# Reshaping an antibody interface on an oxidoreductase domain

The binder covers a surface of loops, helices and strands where acidic side chains lie beside a histidine, a proline and a tryptophan. This surface belongs to a Gfo/Idh/MocA-like oxidoreductase N-terminal domain-containing protein from Alphaproteobacteria, and the binder is an antibody Fv. All structures and binding effects here are computed rather than measured.

Target sequence: MNSKTIWVGVIGAGGNTRARHIPGLQVLPGVEIVAVANRTPRSGKRVADEFAIPHLADDWRAIIDDDGIDAVCIGTPGRICTPR

Starting Fv: VH: QVQLQQSDAELVKPGASVKISCKASGYTFISKFMHWVKQKPEQGLEWIGYINTYDGDTKYNEKFKGKATLTADKSSSTAYMQLNSLTSEDSAVYFCKMSGPDYWGQGTTLTVSS VL: DIVMTQSQKFMSTSLGNRVSVTCKASQNIRKYLAWFQQKPGQSPKTLIYSASVRASGVPDRFTGSGSGTDFTLTINNVQSEDLAEYFCQQYRTRSWTFGGGTKLEIK

A model of the two together, with the target as the first chain:
């Protein structure tokens, strides 16, 4: 098992998450953003397309329940990223 | 605009080595892993491996360990795949692809001919 | 490895018809499934990702459905430019695997 690369799911990728947090995560070694879920499918797709995120999840539950995702970042004021 | 430009077709003899390049533009090179895929005529697609373009970490399909070596040059935004000890089974079109719902390179045809 | 199976290697249809291409995964991949179109001499083009999300610029006559192990690409109102090979790919894991492909032909 390669423990150097972790899969990250992003929930609620709004303005600050798009402008600061996603770009910041994408340059970290050993981090790949693999999924995003927003409140609406349209806004989630916009983020997935903008940052070439490979998976648009149906909702936040699909990210939380995915045991292949190693960490979850929740896009709110004060961004929270937690290991699973 | 995202673009993956691969090196030109190669015609080589058995036993040689070849290095195929994939130059990326239109996005932040280190933000996406680069994958490589093999396609033989009238056969399916096979995943070769990926490279983390930021730190050089790699993972290979077991079938291609020892055959393929993936590297990346951050300063030129270029990923490379070297194929060693070539045989006719290595004749194929090789694609680079960045992770995500996005672009494939145009393909590099490798012909290994005795 | 997760085996992706496209049981039909060839499908024939007429212009304007609807055709469905199927793909089965050997284990649950949730919705981590993409569909690609490839024309002779060209690189693959992404049609669908996340099982049902159309990539940008893809006509809405292409739709994807399914989750878990059974997936379908449906092409409505088939046009002449849709004559191509279609294949699925799982990306549930970092070790990608592809279906064997389905070639679409016109009678």
């Amino acid at each position: 098992m390669n423990s150097k690369t972790i899969w990250v799911g992003v929930i609620g990728a709004g303005g600050n998450t798009r402008a600061r947090h996603i770009p910041g995560l994408q340059v970290l070694p050993g981090v790949e953003i693999v999924a995003v879920a927003n409140r609406t499918p349209r806004s989630g797709k916009r983020v997935a397309d903008e940052f070439a995120i490979p998976h648009l999840a149906d909702d936040w539950r699909a990210i939380i329940d995915d045991d292949g995702i190693d960490a979850v970042c929740i896009g709110t004021p004060g961004r929270i990223c937690t290991p699973r | 605009q995202v673009q993956l430009q691969q090196s030109d077709a190669e015609l080589v003899k058995p036993g040689a080595s070849v290095k195929i390049s994939c130059k990326a533009s239109g996005y932040t090179f280190i933000s996406k892993f680069m994958h490589w895929v093999k396609q033989k005529p009238e056969q399916g697609l096979e995943w070769i491996g990926y490279i983390n373009t930021y730190d050089g970490d790699t993972k290979y399909n077991e079938k291609f360990k020892g055959k393929a070596t993936l590297t990346a040059d951050k300063s030129s935004s270029t990923a490379y795949m070297q194929l060693n000890s070539l045989t006719s089974e290595d004749s194929a079109v090789y694609f680079c692809k960045m992770s995500g719902p996005d672009y494939w390179g145009q393909g590099t045809t490798l012909t290994v001919s005795s | 490895d997760i085996v992706m199976t496209q049981s039909q290697k060839f499908m024939s249809t007429s212009l304007g018809n609807r055709v469905s291409v199927t793909c089965k995964a050997s284990q649950n991949i949730r919705k981590y499934l993409a569909w690609f179109q490839q024309k002779p001499g060209q690189s693959p083009k992404t049609l669908i990702y996340s099982a049902s999300v159309r990539a940008s610029g893809v006509p809405d006559r292409f739709t994807g459905s399914g989750s878990g192990t059974d997936f379908t690409l449906t092409i409505n109102n088939v046009q002449s430019e849709d004559l191509a090979e279609y294949f699925c790919q799982q990306y549930r894991t970092r070790s990608w695997t592809f279906g064997g492909g389905t070639k679409l032909e016109i009678k």

H: and L: mark the binder's heavy and light chains, each numbered sequentially, and unprefixed residues belong to the target. Each variant is built from and compared with the parent sequence, the best design so far.

## 1. H:Y54D, H:D102F, L:R94F

Relative to the parent sequence, this variant is predicted to bind far worse. In the parent, H:Y54 rests against P29, H:D102 grazes A52, and L:R94 contacts W7 and hydrogen-bonds to the T5 backbone. The variant cannot be placed reliably, but phenylalanine cannot supply that bond.

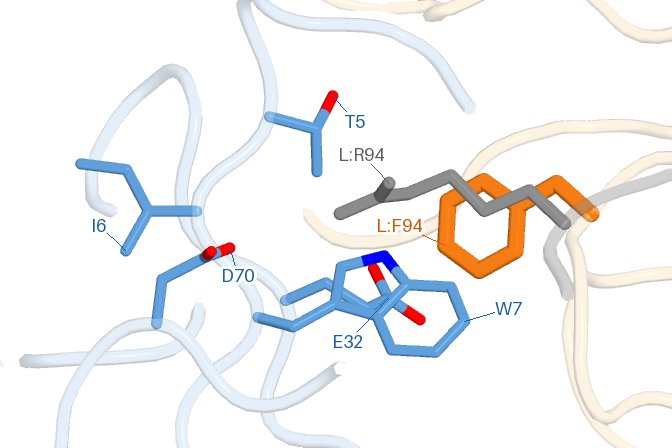
L:R94F near T5, W7 and E32, with the old side chain gray, the new one orange and target residues blue. Each close-up shows one of several predicted models, with close polar atoms joined by dashes; a bond that most other predictions lack is treated as absent in the text.

## 2. L:R30Y, L:S50F

This variant shows much poorer predicted binding. L:R30 originally hydrogen-bonds to the A62 backbone, and L:S50 to H55 and the L56 backbone. The new arrangement is uncertain, though phenylalanine may crowd a site suited to a small hydroxyl.

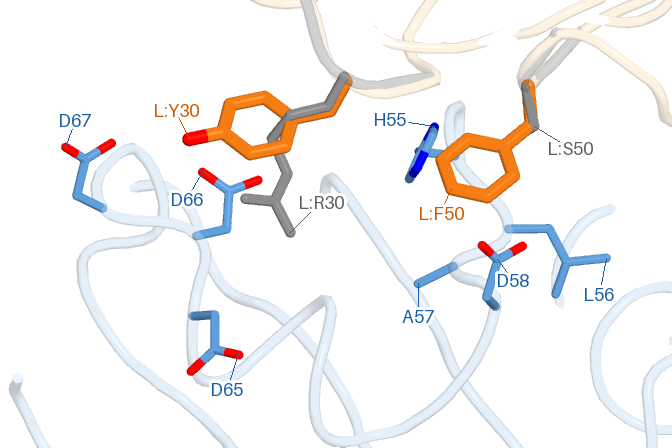
L:S50F and L:R30Y overlaid on the parent's pose, near H55, L56 and D66.

## 3. L:R30G, L:Y91D

This variant is modelled as a far worse binder than its parent. L:Y91 normally packs against P54 and H55 with hydrogen bonds to each, while L:R30 leans on D66. No dependable structure emerges, but losing a positive charge and adding a negative one plausibly suits this acidic surface poorly.

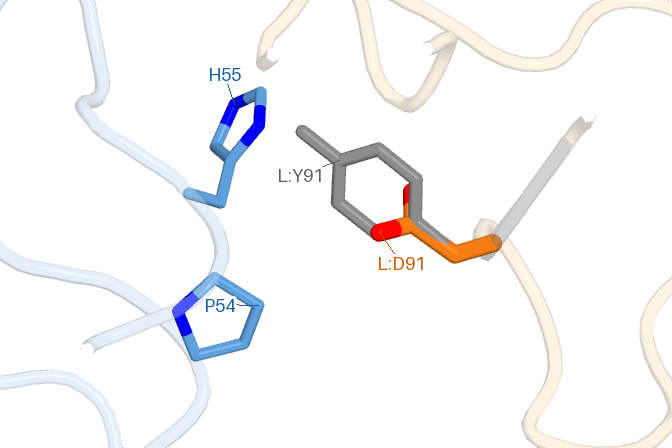
L:Y91D overlaid on the parent's pose, beside P54 and H55.

## 4. L:Y32F, L:S56L, L:R94S

Grafting these replacements onto the parent sequence greatly loosens its predicted grip. They remove the groups that hydrogen-bond to D66, D49 and the T5 backbone, respectively. That may explain the loss, although the new contacts are unresolved.

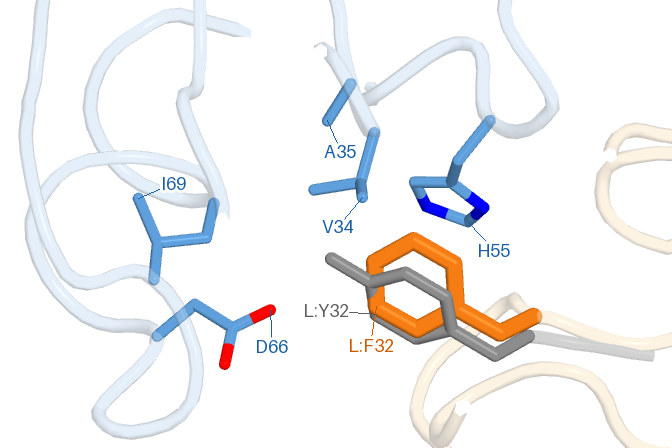
L:Y32F overlaid on the parent's pose, near H55 and D66.

## 5. H:D102E, L:R30Q, L:Y91F

Relative to the parent sequence, this combination is expected to bind worse. Phenylalanine keeps the ring of L:Y91 but lacks its hydrogen-bonding hydroxyl, and glutamine removes a positive charge near D66. Either could matter, but the modelled complex is too uncertain to tell.

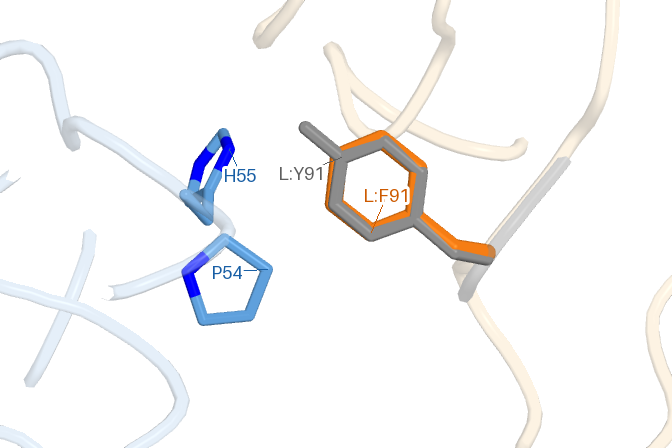
L:Y91F beside P54 and H55.

## 6. H:N52G, H:D57E, H:P101Q

This variant shows better predicted binding and becomes the parent sequence. H:D57 only brushes K4 and T5, whereas the longer H:E57 hydrogen-bonds to S3 and T5. H:Q101 trades proline's packing on A52 for glancing contacts, H:K32 also stops packing there, and H:52 makes no lasting contact either way. Glutamate's reach is a plausible benefit, but no replacement is isolated.

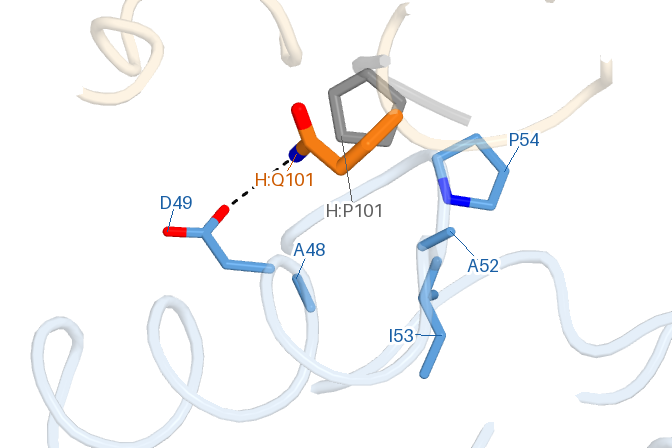
H:P101Q near A48, D49, A52 and I53.

## 7. H:F33Y, H:Q101L, L:Y91D

This variant is computed to be a far worse binder than its parent. H:Y33 gains a hydrogen bond to T5, and H:L101 merely grazes A52. L:D91 still bonds to H55 but loses the ring's packing and the P54 backbone bond. Bonds to S3, A62 and D49 also disappear, suggesting a wider disturbance.

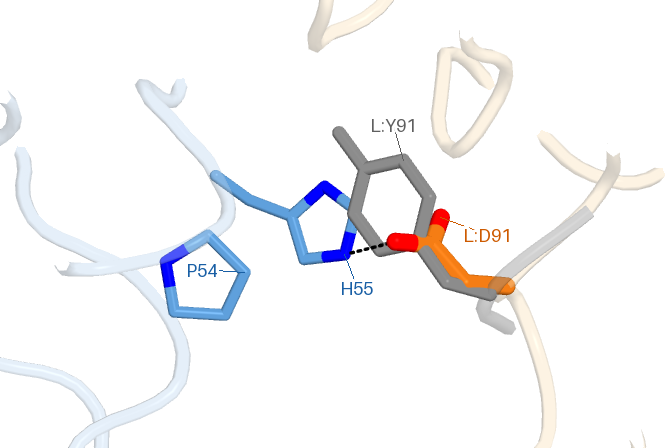
L:Y91D beside P54 and H55.

## 8. L:Y49N, L:R92Y

Adding this pair to the parent sequence sharply weakens its predicted hold. In the parent, L:Y49 hydrogen-bonds to D49, and L:R92 forms salt bridges with D66 and D67. The variant's placement is unclear, but asparagine may fall short of D49, and tyrosine lacks arginine's charge.

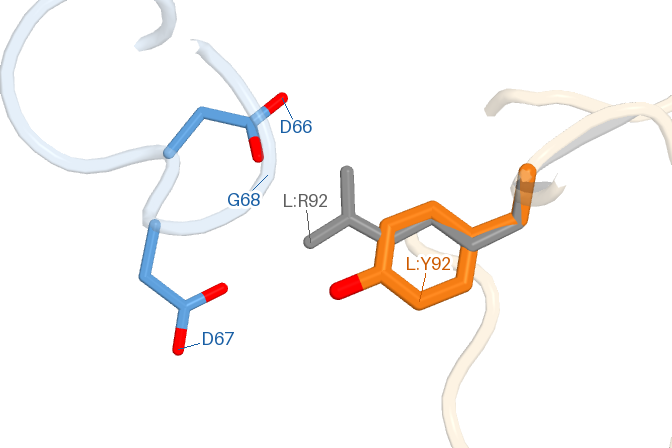
L:R92Y overlaid on the parent's pose, near D66 and D67.

## 9. H:S99F, H:G100V, L:Y91L

Compared with the parent sequence, this variant is predicted to bind far worse. H:F99 packs against E32, V34 and P54, where serine had little contact, and H:V100 only skims A52. L:L91 gives up P54 and H55, and bonds to S3 and D49 vanish elsewhere. The added packing apparently cannot compensate.

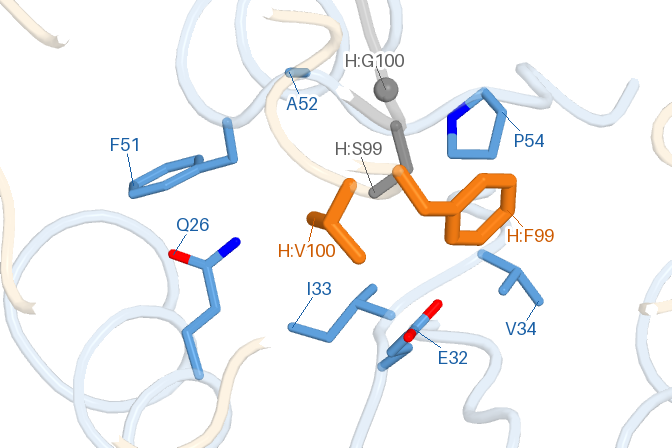
H:S99F and H:G100V near E32, V34, A52 and P54.

## 10. L:Y49V, L:Y91W

This variant shows much poorer computed binding. Valine cannot keep the hydrogen bond to D49, and tryptophan may fit P54 and H55 less well than tyrosine. Without a trustworthy structure, the cause remains open.

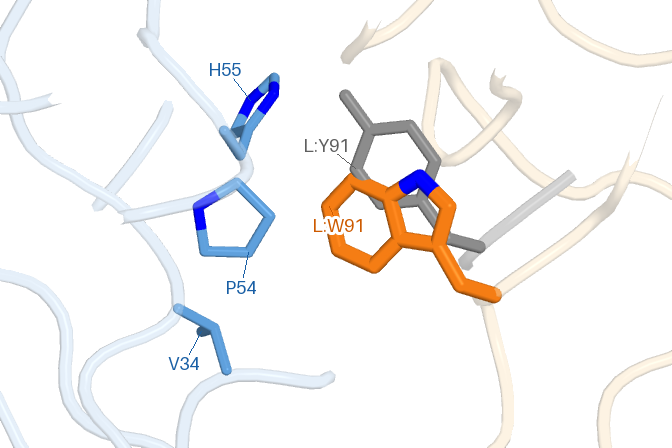
L:Y91W near V34, P54 and H55.

## 11. H:F33Y, H:Q101G

This variant is predicted to be a better binder than its parent, and both replacements carry forward. H:Y33 retains packing on T5 and E32 while its hydroxyl bonds to T5. H:G101 only brushes A52, and H:K32 gains packing on E32. Variant 7 also contains H:F33Y, so its loss probably stems from its other replacements.

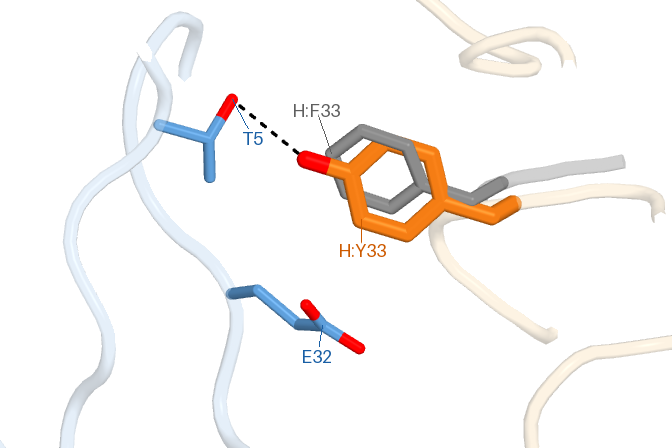
H:F33Y beside T5 and E32.

## 12. H:G101P, L:R30Y

Grafting this pair onto the parent sequence greatly loosens its modelled grip. L:Y30 still packs against D66 and bonds to D67, but forfeits arginine's D66 salt bridge and A62 backbone bond. H:P101 hardly meets the target and may constrain its loop. H:K32 also loses its E32 packing, and L:R94 its T5 bond.

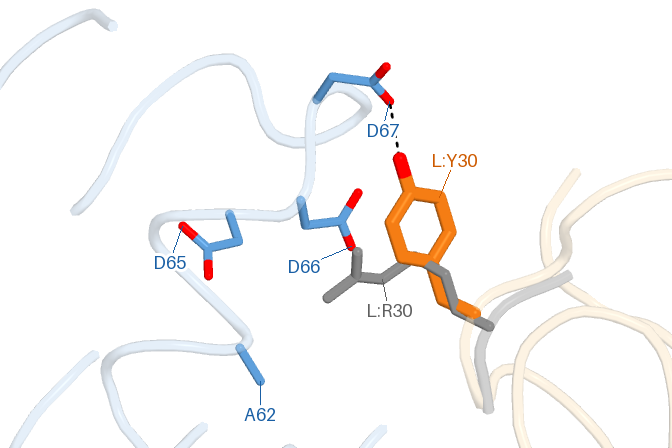
L:R30Y near A62, D66 and D67.

## 13. H:Y33A, H:G101V

Relative to the parent sequence, this variant is expected to bind far worse. Alanine abandons the T5 bond and the packing on T5 and E32, while H:V101 finds no stable contact. H:K32 shifts from L28, V31 and E32 to A52, so the replacements seem to rearrange their surroundings too.

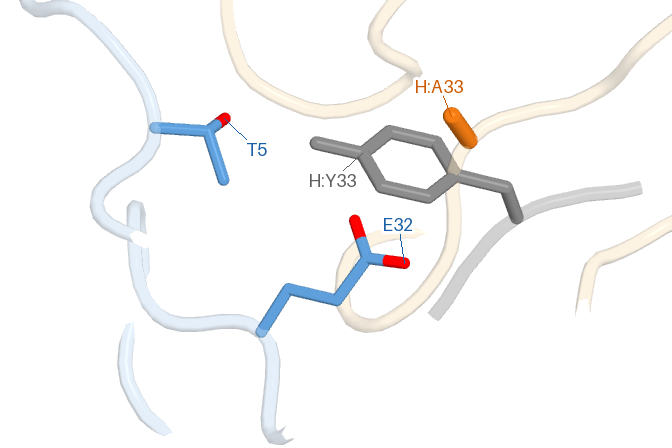
H:Y33A beside T5 and E32.

## 14. L:S56E, L:R92I

This variant shows far weaker predicted binding. L:S56 hydrogen-bonds to K45 and D49, whereas glutamate pairs with K45 but brings a like charge close to D49. L:I92 loses the salt bridges to D66 and D67. Repulsion and lost charge pairing may both contribute.

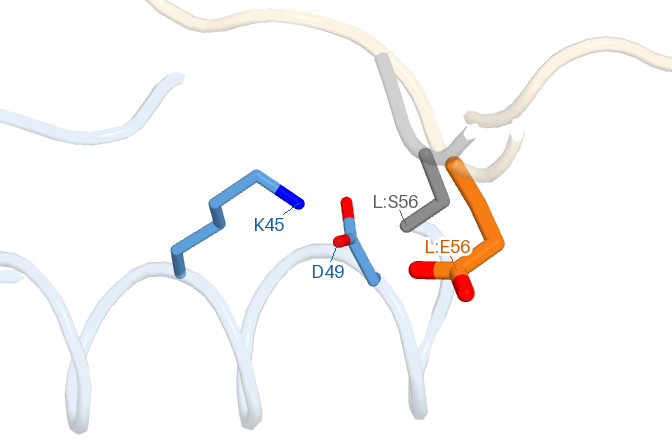
L:S56E near K45 and D49.

## 15. L:S50I, L:T93K, L:R94Y

This variant is modelled as a much worse binder than its parent. Isoleucine lacks the hydroxyl that bonds to H55 and L56, and tyrosine cannot reproduce the salt bridge L:R94 now makes with E32. L:T93 only grazes W7 in the parent. The new contacts cannot be assigned with confidence.

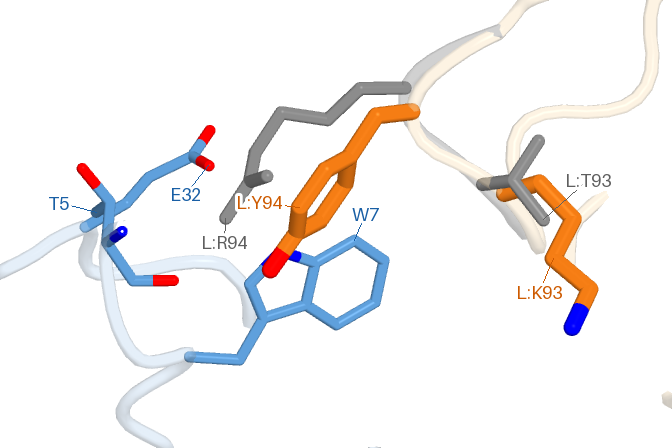
L:R94Y and L:T93K overlaid on the parent's pose, near T5, W7 and E32.

## 16. L:Y49V, L:R92N

Placing these replacements in the parent sequence severely weakens its predicted hold. L:V49 loses the D49 bond, and L:N92 lets go of D66 and D67. L:R30 and L:R94 also lose their bonds to the target backbone, suggesting that these contacts support one another.

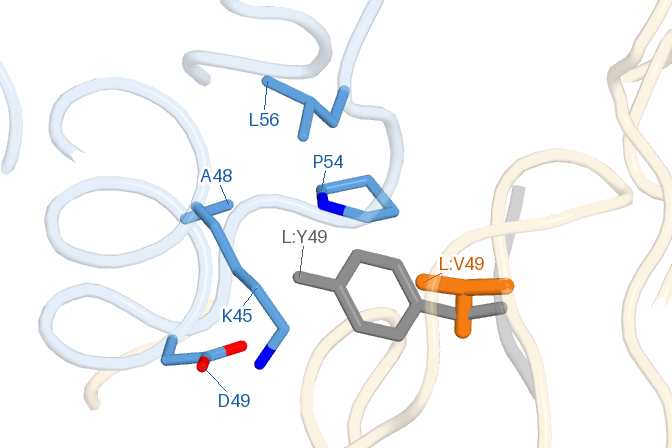
L:Y49V near D49 and P54.

## 17. H:G101L, L:S56T, L:Y91V

Compared with the parent sequence, this variant is predicted to bind far worse. Threonine keeps a hydroxyl for K45 and D49, but valine lacks the ring and hydroxyl that engage P54 and H55. Leucine adds bulk where glycine skims A52. The complex is too uncertain to separate these effects.

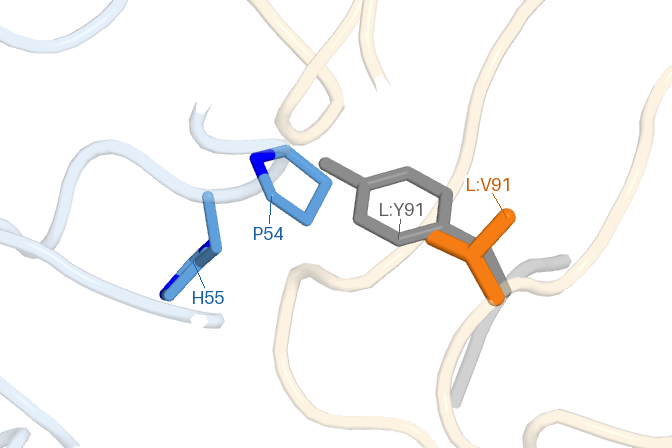
L:Y91V beside P54 and H55.

## What the predictions favor

The best design is variant 11: VH: QVQLQQSDAELVKPGASVKISCKASGYTFISKYMHWVKQKPEQGLEWIGYIGTYDGETKYNEKFKGKATLTADKSSSTAYMQLNSLTSEDSAVYFCKMSGGDYWGQGTTLTVSS VL: DIVMTQSQKFMSTSLGNRVSVTCKASQNIRKYLAWFQQKPGQSPKTLIYSASVRASGVPDRFTGSGSGTDFTLTINNVQSEDLAEYFCQQYRTRSWTFGGGTKLEIK

It carries H:F33Y, H:N52G, H:D57E and H:P101G and is predicted to bind far better than the starting Fv, with moderate confidence in its interface.

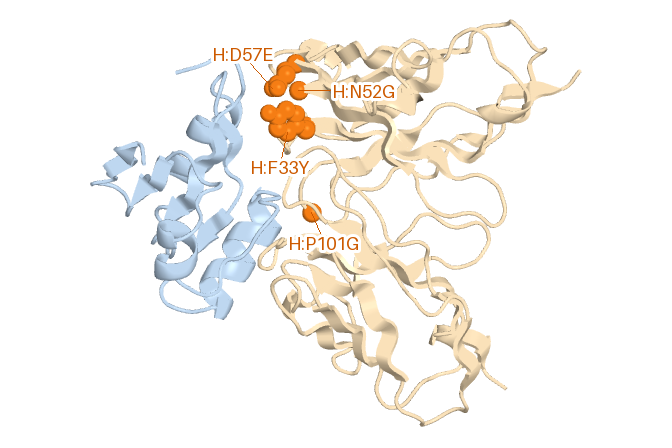
The final complex, with the target pale blue, the binder pale orange and side chains that differ from the start as orange spheres.

On the light chain, the predictions favor positive side chains facing the target's acids: L:R30 at D66, L:R92 at D66 and D67, L:K31 at D58, and L:R94 at E32. They favor tyrosine at L:91 against P54 and H55, at L:32 beside D66, and at L:49 beside D49. Small serines suit L:50 and L:56, the latter bridging opposite charges.

On the heavy chain, the favored combination is a tyrosine at H:33 that both packs and bonds, a glutamate at H:57 that reaches T5, and glycines at H:52 and H:101, where direct contacts explain little.

The predictions argue against neutralizing the arginines, stripping bonded hydroxyls, replacing L:Y91 or putting negative charge beside D49. Because every variant combines replacements, these preferences for individual positions remain inferences.